Variants of a nanobody against a Bacteroides ECF sigma factor

Our target is an RNA polymerase sigma-70 factor of the ECF subfamily, from Bacteroides.

Here is its sequence: MLPDDYYLVKQMQEHDSQLAFTHLYKKYGRAVYVLCYHYLYSAELAEDALQDIFFKIWDKRHTKDKNTPFRNFLFTIAKNHLLNILKSQHYHENVEDYVNHVIDDSSSDKEIKILKEKRLDDVQQAIRELSPQKRRVVEMKLYHNSTNQEVADKLAISVNTVKSLYTSALHDLRRILALLLFLI

And here is the starting nanobody, numbered sequentially along the chain: EVQLVESGGGLVQPGGSLRLSCAASGFFFMFSTMSWVRQAPGKGLEWVATIDIFGSEKYYVDSVKGRFTISRDNAKKSLYLQMNSLRAEDTAVYYCARLYPFQPDPADLLGIRHRGQGTLVTVSS

The predicted pose of the binder on its target:
């Protein structure tokens, strides 16, 4: 039987109870880990984010309004933490690497595999939202590992046009995938 | 810089006891499920015991059940294995292991995220 959230939060807030904090981690930690994996696409990064989020829960334990359910407090902190990671210059600038990781990753964890399938659907949907010509360029480059010259030959356009379309398509994909973060 | 440093191994006669220790650093020890695994000479890794983050759920391979006790001290970031009634077949290098979170099978060796360098336990007459 898991203790009530109100009781656990009260013990954590009023008595600095690490035991209560640990019980909240046991109750909610898996859901937060799954959320982190959904956006970070790495078991290691997801675990690191999970730990950082729960450190923030501890640090901000005295700021929680007693009328706010703990679940809302927790997932607000989690979502803000993930948003900050995804806004970083390194992550944002590497959208091509992100898409390739989603396409190529293999995971043995069943719950992570279900999330991978959902992430793959999101990436595939983002690619379908591209204009037809940009979509064909992206599909050839990312799904089929085609060179710019091979794409140019297949589509009967110049290599410079392929490069321009691909650069523009990656900018569009970054925007579309960022919007998916806000729909949680 | 995750570090797991085992100690307490040595030579002991059958029926004897040893206590293994593992000092952990570089990660959030109190939220990490921890295990002991061992490797006998010429054999693969064998799971020995797992302890949850509370220290209340403890799991053992059948061959050590009743003889070995896993424990943890979250304040000292330390994992322990008390080994009693030691047998020759317990001879192995013993490794402290940090598991990925939320492993469904506490004995799954594929769930190991980090492992130390090990401490040798030799049980012989």
């Amino acid at each position: 039987m898991l203790p009530d959230d109100y009781y656990l939060v009260k013990q954590m807030q009023e008595h600095d109870s690490q035991l209560a904090f640990t019980h909240l981690y046991k109750k909610y930690g898996r859901a937060v880990y799954v959320l982190c994996y959904h956006y970070l696409y790495s078991a290691e990064l997801a675990e690191d984010a999970l730990q950082d989020i729960f450190f923030k829960i501890w640090d901000k334990r005295h700021t929680k309004d007693k009328n706010t359910p703990f679940r809302n407090f927790l997932f607000t902190i989690a979502k803000n933490h993930l948003l900050n990671i995804l806004k970083s210059q390194h992550y944002h600038e590497n959208v091509e690497d992100y898409v390739n990781h989603v396409i190529d990753d293999s995971s043995s964890d069943k719950e992570i595999k279900i999330l991978k399938e959902k992430r793959l659907d999101d990436v595939q949907q983002a690619i379908r939202e591209l204009s037809p010509q940009k979509r064909r360029v992206v599909e050839m480059k990312l799904y089929h590992n085609s060179t710019n010259q091979e794409v140019a030959d297949k589509l009967a356009i110049s290599v410079n046009t392929v490069k321009s379309l691909y650069t523009s398509a990656l900018h569009d994909l970054r925007r579309i995938l960022a919007l998916l973060l806000f729909l949680i | 810089e995750v570090q797991l440093v085992e100690s307490g191994g040595g030579l002991v006669q059958p029926g004897g006891s040893l206590r293994l220790s593992c000092a952990a650093s570089g990660f959030f020890f109190m939220f990490s499920t921890m295990s002991w695994v061992r490797q006998a000479p010429g054999k693969g890794l064998e799971w020995v015991a797992t302890i949850d983050i509370f220290g209340s759920e403890k799991y053992y391979v059948d061959s050590v059940k009743g003889r070995f006790t896993i424990s943890r001290d979250n304040a000292k970031k330390s994992l322990y294995l008390q080994m009693n009634s030691l047998r020759a077949e317990d001879t192995a290098v013993y490794y402290c292991a940090r598991l990925y979170p939320f492993q469904p099978d506490p004995a799954d060796l594929l769930g190991i995220r980090h492992r130390g360098q090990g401490t040798l336990v030799t049980v012989s007459s």

Every structure and binding effect described here is predicted by computation rather than measured.

We begin with Y100D, in the nanobody's CDR3. Tyr100 rests against target Ala43 and Glu44 and hydrogen bonds to that glutamate. Predicted binding is greatly reduced, and the complex cannot be modelled reliably. Losing the ring while bringing a negative charge near target Glu44 and Glu47 is a likely cause.

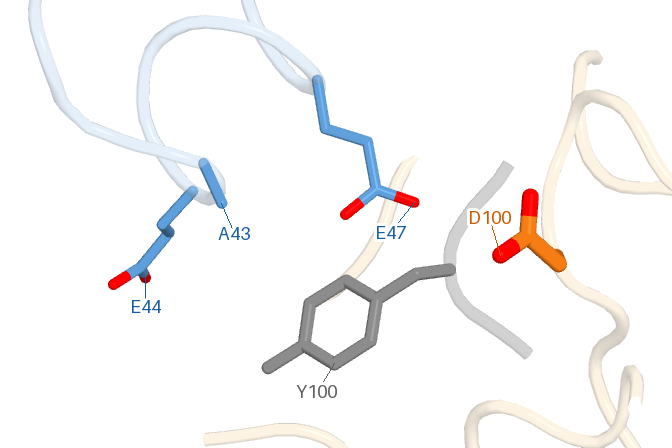
Y100D beside target Ala43, Glu44 and Glu47, with the old side chain gray, the new one orange and target residues blue. Throughout, dashed lines are the polar contacts of just the one model drawn; the text follows the consensus of the predictions, so the two can differ.

Next comes F102W. The binder's Phe102 sits among target Tyr25, Gly29, Arg30, Tyr33 and Leu50. This replacement sharply reduces predicted binding and leaves the binder's placement uncertain. Tryptophan is aromatic too, but its double ring may be too big for the space.

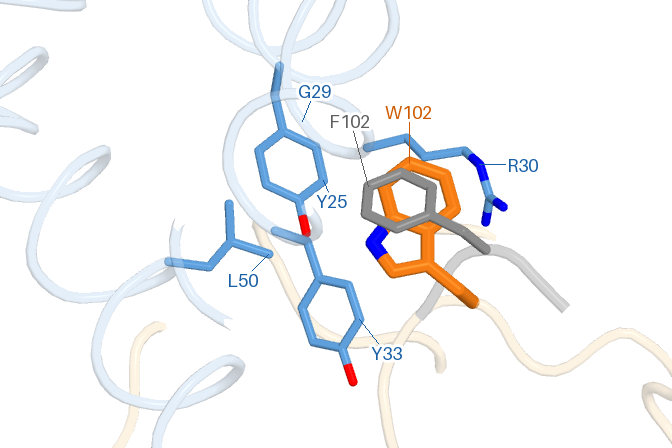
F102W among target Tyr25, Gly29, Arg30, Tyr33 and Leu50.

R113P changes a CDR3 arginine that lies against target Glu44 and forms salt bridges with Glu47 and Asp48. The result is a large reduction in predicted binding, with no dependable structure to inspect. Proline cannot pair with those acids, and it may also distort the loop.

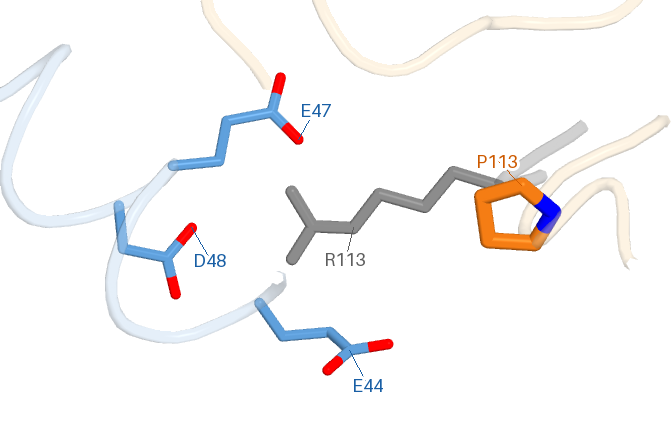
R113P, laid onto the earlier design's pose, with target Glu44, Glu47 and Asp48.

In R98N, the residue replaced is another CDR3 arginine, salt-bridged to target Glu47. Predicted binding is strongly reduced, and no clear binding arrangement emerges. Asparagine is short and neutral, so it probably cannot stand in for that charge pair.

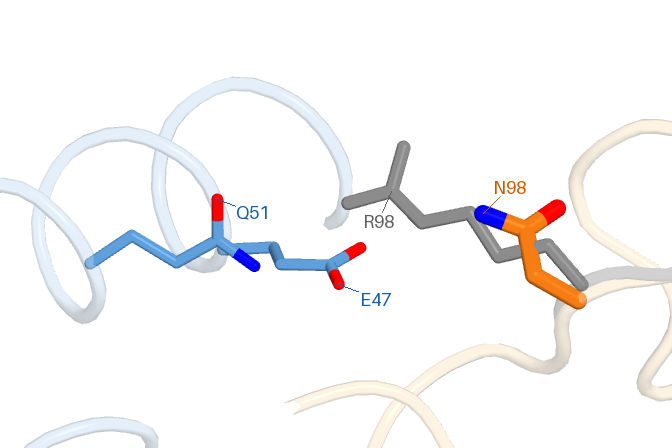
R98N, laid onto the earlier design's pose, with target Glu47 and Gln51.

R113S returns to the binder arginine facing target Glu44, Glu47 and Asp48. Again predicted binding is greatly reduced and the geometry is unresolved. Serine lacks proline's backbone constraints, which points to the missing arginine as the shared problem.

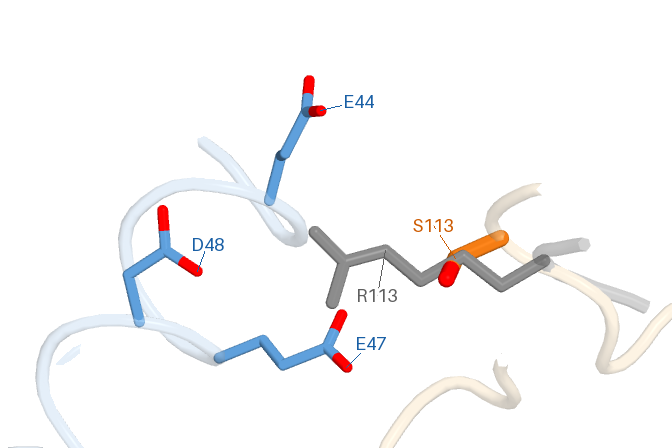
R113S near target Glu44, Glu47 and Asp48.

Now to CDR1 and F31L. Here Phe31 touches target Phe21, Thr22, Tyr25 and Phe54. Predicted binding is improved, and this variant takes over from the start as the current lead. Leu31 keeps the aromatic partners and lets go of Thr22, while the binder's Met30 picks up target Gln18 and Thr22. A smaller hydrophobic side chain may let the loop settle more comfortably.

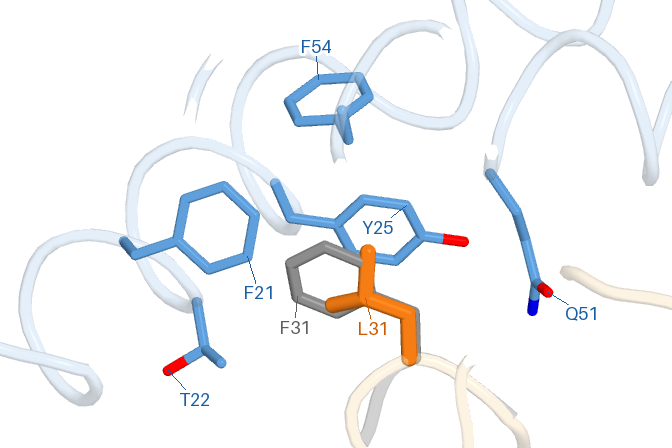
F31L, with the old binder laid onto the new pose, among target Phe21, Thr22, Tyr25, Gln51 and Phe54.

Consider R113D. In the current lead, Arg113 bridges to target Glu47 and Asp48, touches Glu44 and hydrogen bonds to its backbone. Reversing the charge reduces predicted binding severely. No trustworthy placement is found, but we would expect this acidic patch to repel an aspartate.

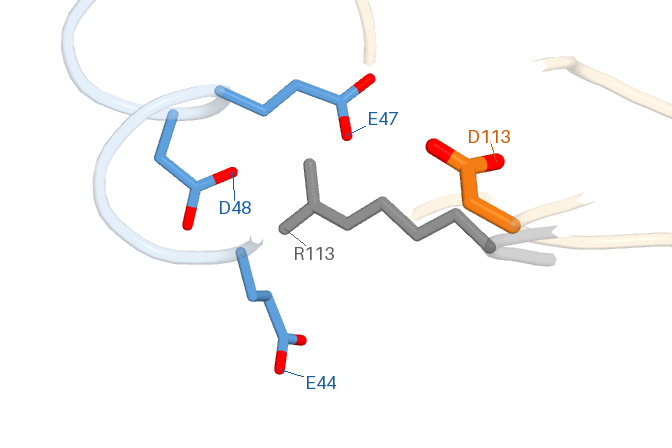
R113D near target Glu44, Glu47 and Asp48.

L99R replaces a CDR3 leucine that only grazes target Glu47. It improves predicted binding and joins F31L in the current lead. Arg99 also just brushes Glu47, while binder Met30 loses target Thr22 and binder Pro101 loses target Leu50. These contacts do not explain the gain, though longer-range attraction to the acidic patch is possible.

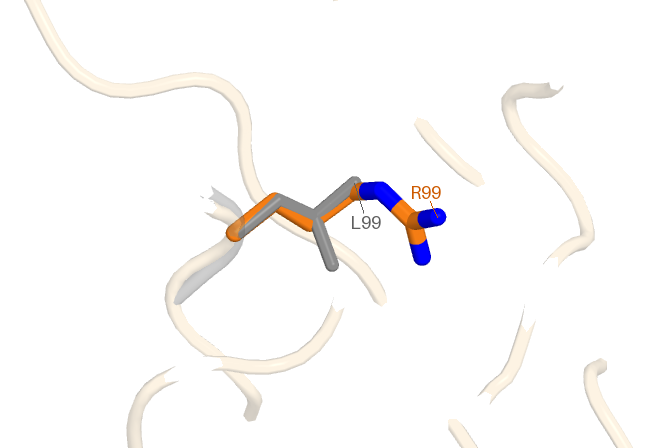
L99R, with the old binder laid onto the new pose and no target residue close enough to draw.

Over in CDR2, F54D replaces a binder phenylalanine lying across target Leu19, Thr22, His23 and Lys26. Predicted binding is improved, so the current lead now carries F31L/F54D/L99R. The binder shifts, and Asp54 forms a salt bridge with Lys26. That lysine also gains a salt bridge from binder Asp52 and contact with binder Ile53. Matching its charge seems to be worth more than the ring's packing.

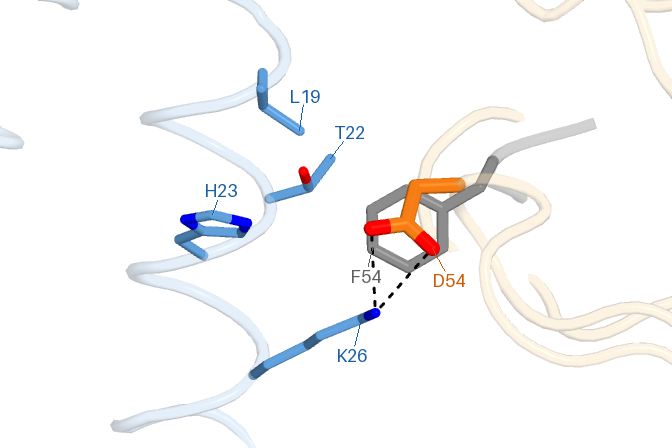
F54D with target Leu19, Thr22, His23 and Lys26.

Y100N revisits the CDR3 tyrosine that covers target Ala43 and Glu44. We see a large reduction in predicted binding. The binder moves, Asn100 lies against target Glu47 instead, and binder Arg98 loses its bonds to target Glu47 and Gln51. Since asparagine is neutral, charge is probably not the whole story at this position, and the ring may help hold the loop in place.

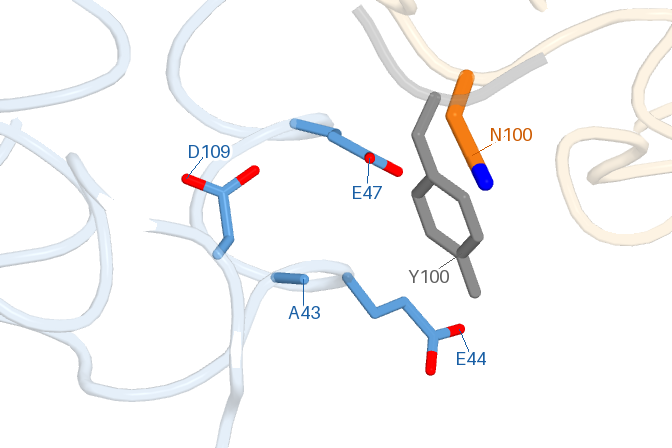
Y100N near target Ala43, Glu44 and Glu47.

With S32H we change a CDR1 serine that hydrogen bonds to target Gln51. Predicted binding is much reduced. In the shifted complex, His32 touches Gln51 and hydrogen bonds to target Glu47, while binder Phe28 and Arg113 gain packing against target Trp58 and Glu47, respectively. But binder Arg98 loses its hydrogen bond to Gln51, and Arg113 its bond to the target's Glu44 backbone. The bulkier histidine probably disturbs this polar network.

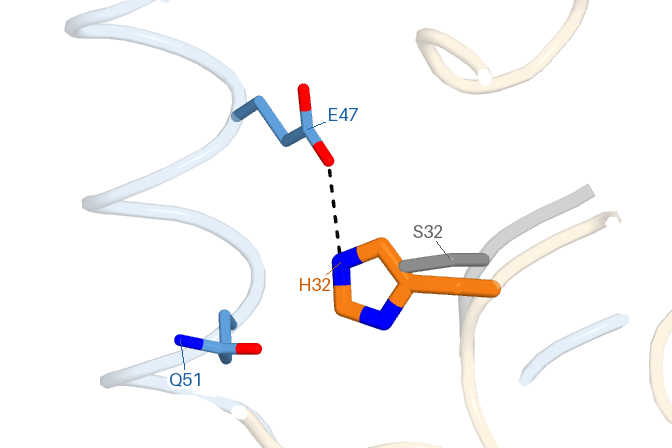
S32H beside target Glu47 and Gln51.

Y100S puts a small hydroxyl side chain where the binder's tyrosine meets target Ala43 and Glu44. Predicted binding is reduced, though less drastically than with asparagine. The binder repositions, and Ser100 hydrogen bonds to target Glu47, which apparently does not make up for the ring.

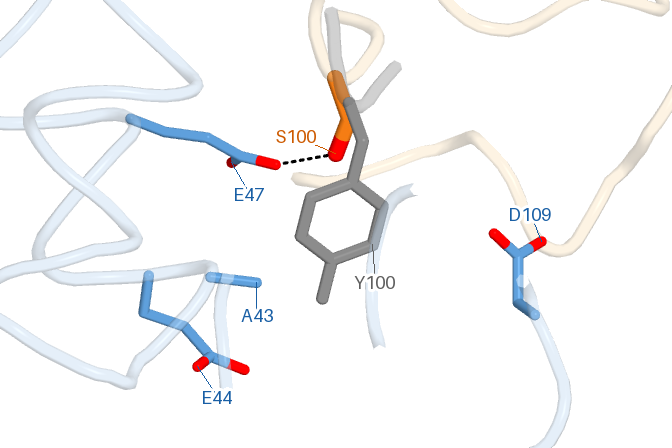
Y100S near target Ala43, Glu44 and Glu47.

What about Y100W? Recall that the binder's Tyr100 both contacts target Ala43 and Glu44 and hydrogen bonds to the latter. Predicted binding is essentially unchanged, and the current lead keeps tyrosine. Trp100 preserves the packing without the hydrogen bond, suggesting that the aromatic surface matters more than the hydroxyl.

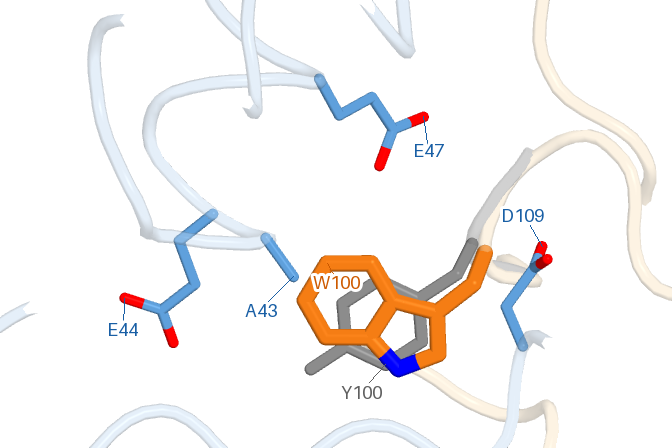
Y100W near target Ala43, Glu44 and Glu47.

D52G removes a CDR2 side chain that forms a salt bridge with target Lys26. This leaves predicted binding about the same, and Asp52 stays. The binder shifts, and Gly52 makes no lasting contact. Perhaps the binder's Asp54 is partner enough for the lysine.

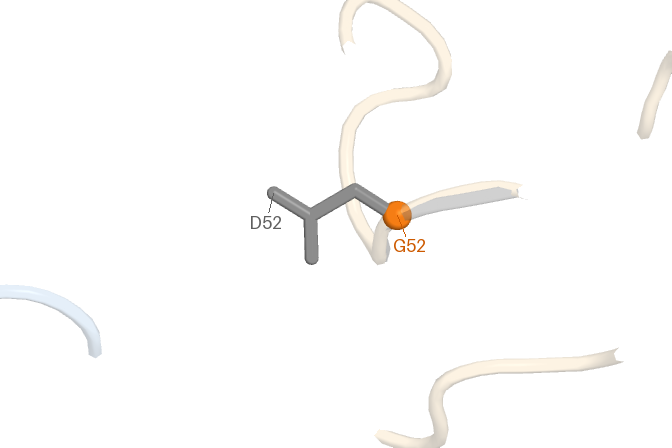
D52G, with the old binder laid onto the new pose and no target residue close enough to draw.

Q103S alters a CDR3 glutamine with no consistent target contact. Predicted binding is effectively unchanged, so the replacement is not kept. Serine finds no regular partner either, which may be why the swap matters so little.

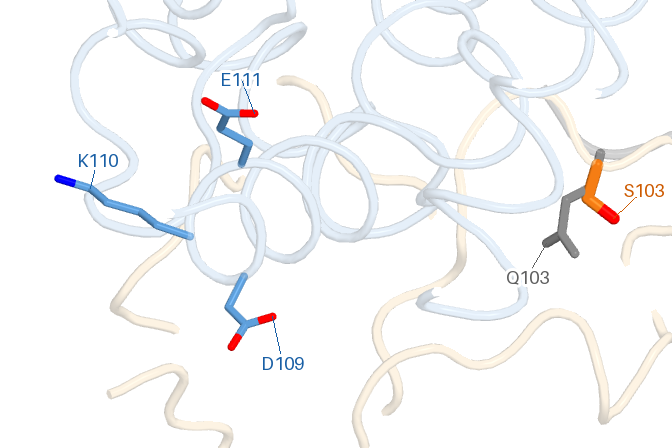
Q103S with target Asp109, Lys110 and Glu111.

R113A trims the binder arginine that engages target Glu44, Glu47 and Asp48. Predicted binding is heavily reduced. In an altered pose, Ala113 hardly reaches Glu47, and binder Arg98 and Tyr100 lose their hydrogen bonds to target Gln51 and Glu44, respectively. Taken with proline, serine and aspartate, this suggests that the long, positive side chain anchors the surrounding loop.

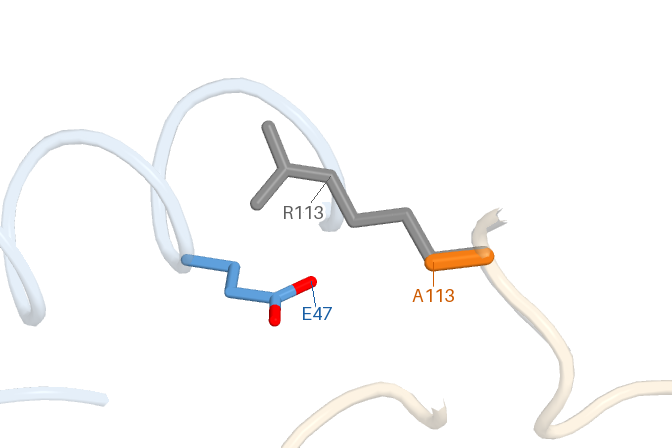
R113A, with the old binder laid onto the new pose, near target Glu47.

In L110I, a CDR3 leucine with no stable hold on the target becomes its isomer. There is no appreciable change in predicted binding, and leucine is retained. Ile110 makes no persistent contact either. The binder shifts and its Asp54 now touches target Thr22, apparently to little effect.

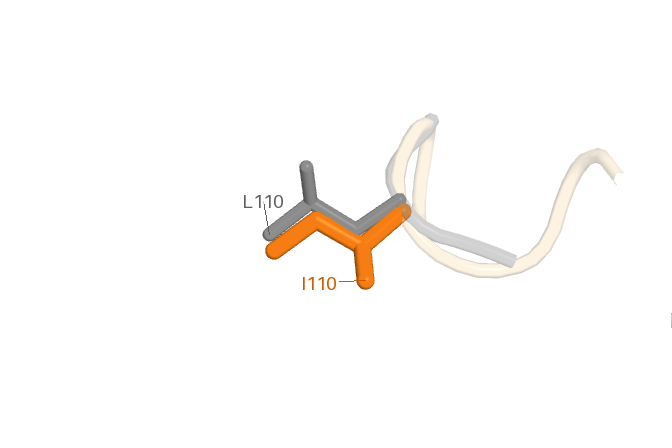
L110I, with the old binder laid onto the new pose and no target residue close enough to draw.

I53L makes the opposite swap in CDR2, where Ile53 nestles against target Thr22, Tyr25 and Lys26. Here predicted binding is reduced. The binder moves, and Leu53 keeps Thr22 and Tyr25 but loses Lys26. Isoleucine branches closer to the backbone, a shape that may fit this helix better.

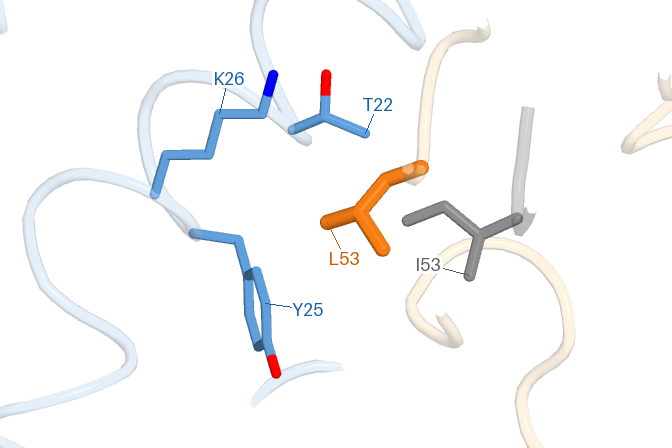
I53L against target Thr22, Tyr25 and Lys26.

The best design overall is therefore F31L/F54D/L99R, with a confidently modelled interface and greatly improved predicted binding over the start.

Its sequence is: EVQLVESGGGLVQPGGSLRLSCAASGFFFMLSTMSWVRQAPGKGLEWVATIDIDGSEKYYVDSVKGRFTISRDNAKKSLYLQMNSLRAEDTAVYYCARRYPFQPDPADLLGIRHRGQGTLVTVSS

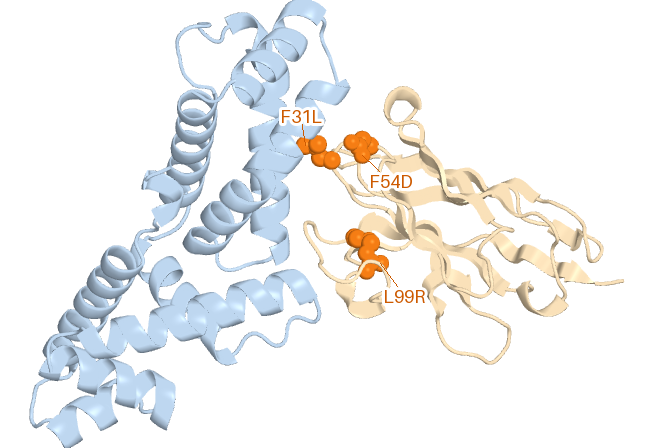
The whole final complex, with the target pale blue, the binder pale orange and the F31L/F54D/L99R side chains as orange spheres.

So what does this target want? On its helical surface, the predictions favor hydrophobic side chains of the right size and shape: binder Leu31 against target Phe21, Tyr25 and Phe54, binder Ile53 against target Thr22, Tyr25 and Lys26, and binder Phe102 among target Tyr25, Tyr33 and Leu50. The binder's Phe28, Met30 and Pro101 add modelled packing, though no variant tests them.

The predictions also favor matching charges. Binder Arg98 pairs with target Glu47, and binder Arg113 with Glu47 and Asp48, while aspartate at binder position 54 suits target Lys26. Elsewhere on the binder, they prefer an aromatic ring at 100, a small hydrogen-bonding serine at 32 and, for less clear reasons, arginine at 99. Positions 52, 103 and 110 tolerate the replacements tried. To preserve predicted binding, avoid removing the binder's Arg98 or Arg113, putting acids opposite the acidic patch, giving up the ring at 100, enlarging 32 or 102, or treating leucine as interchangeable with Ile53.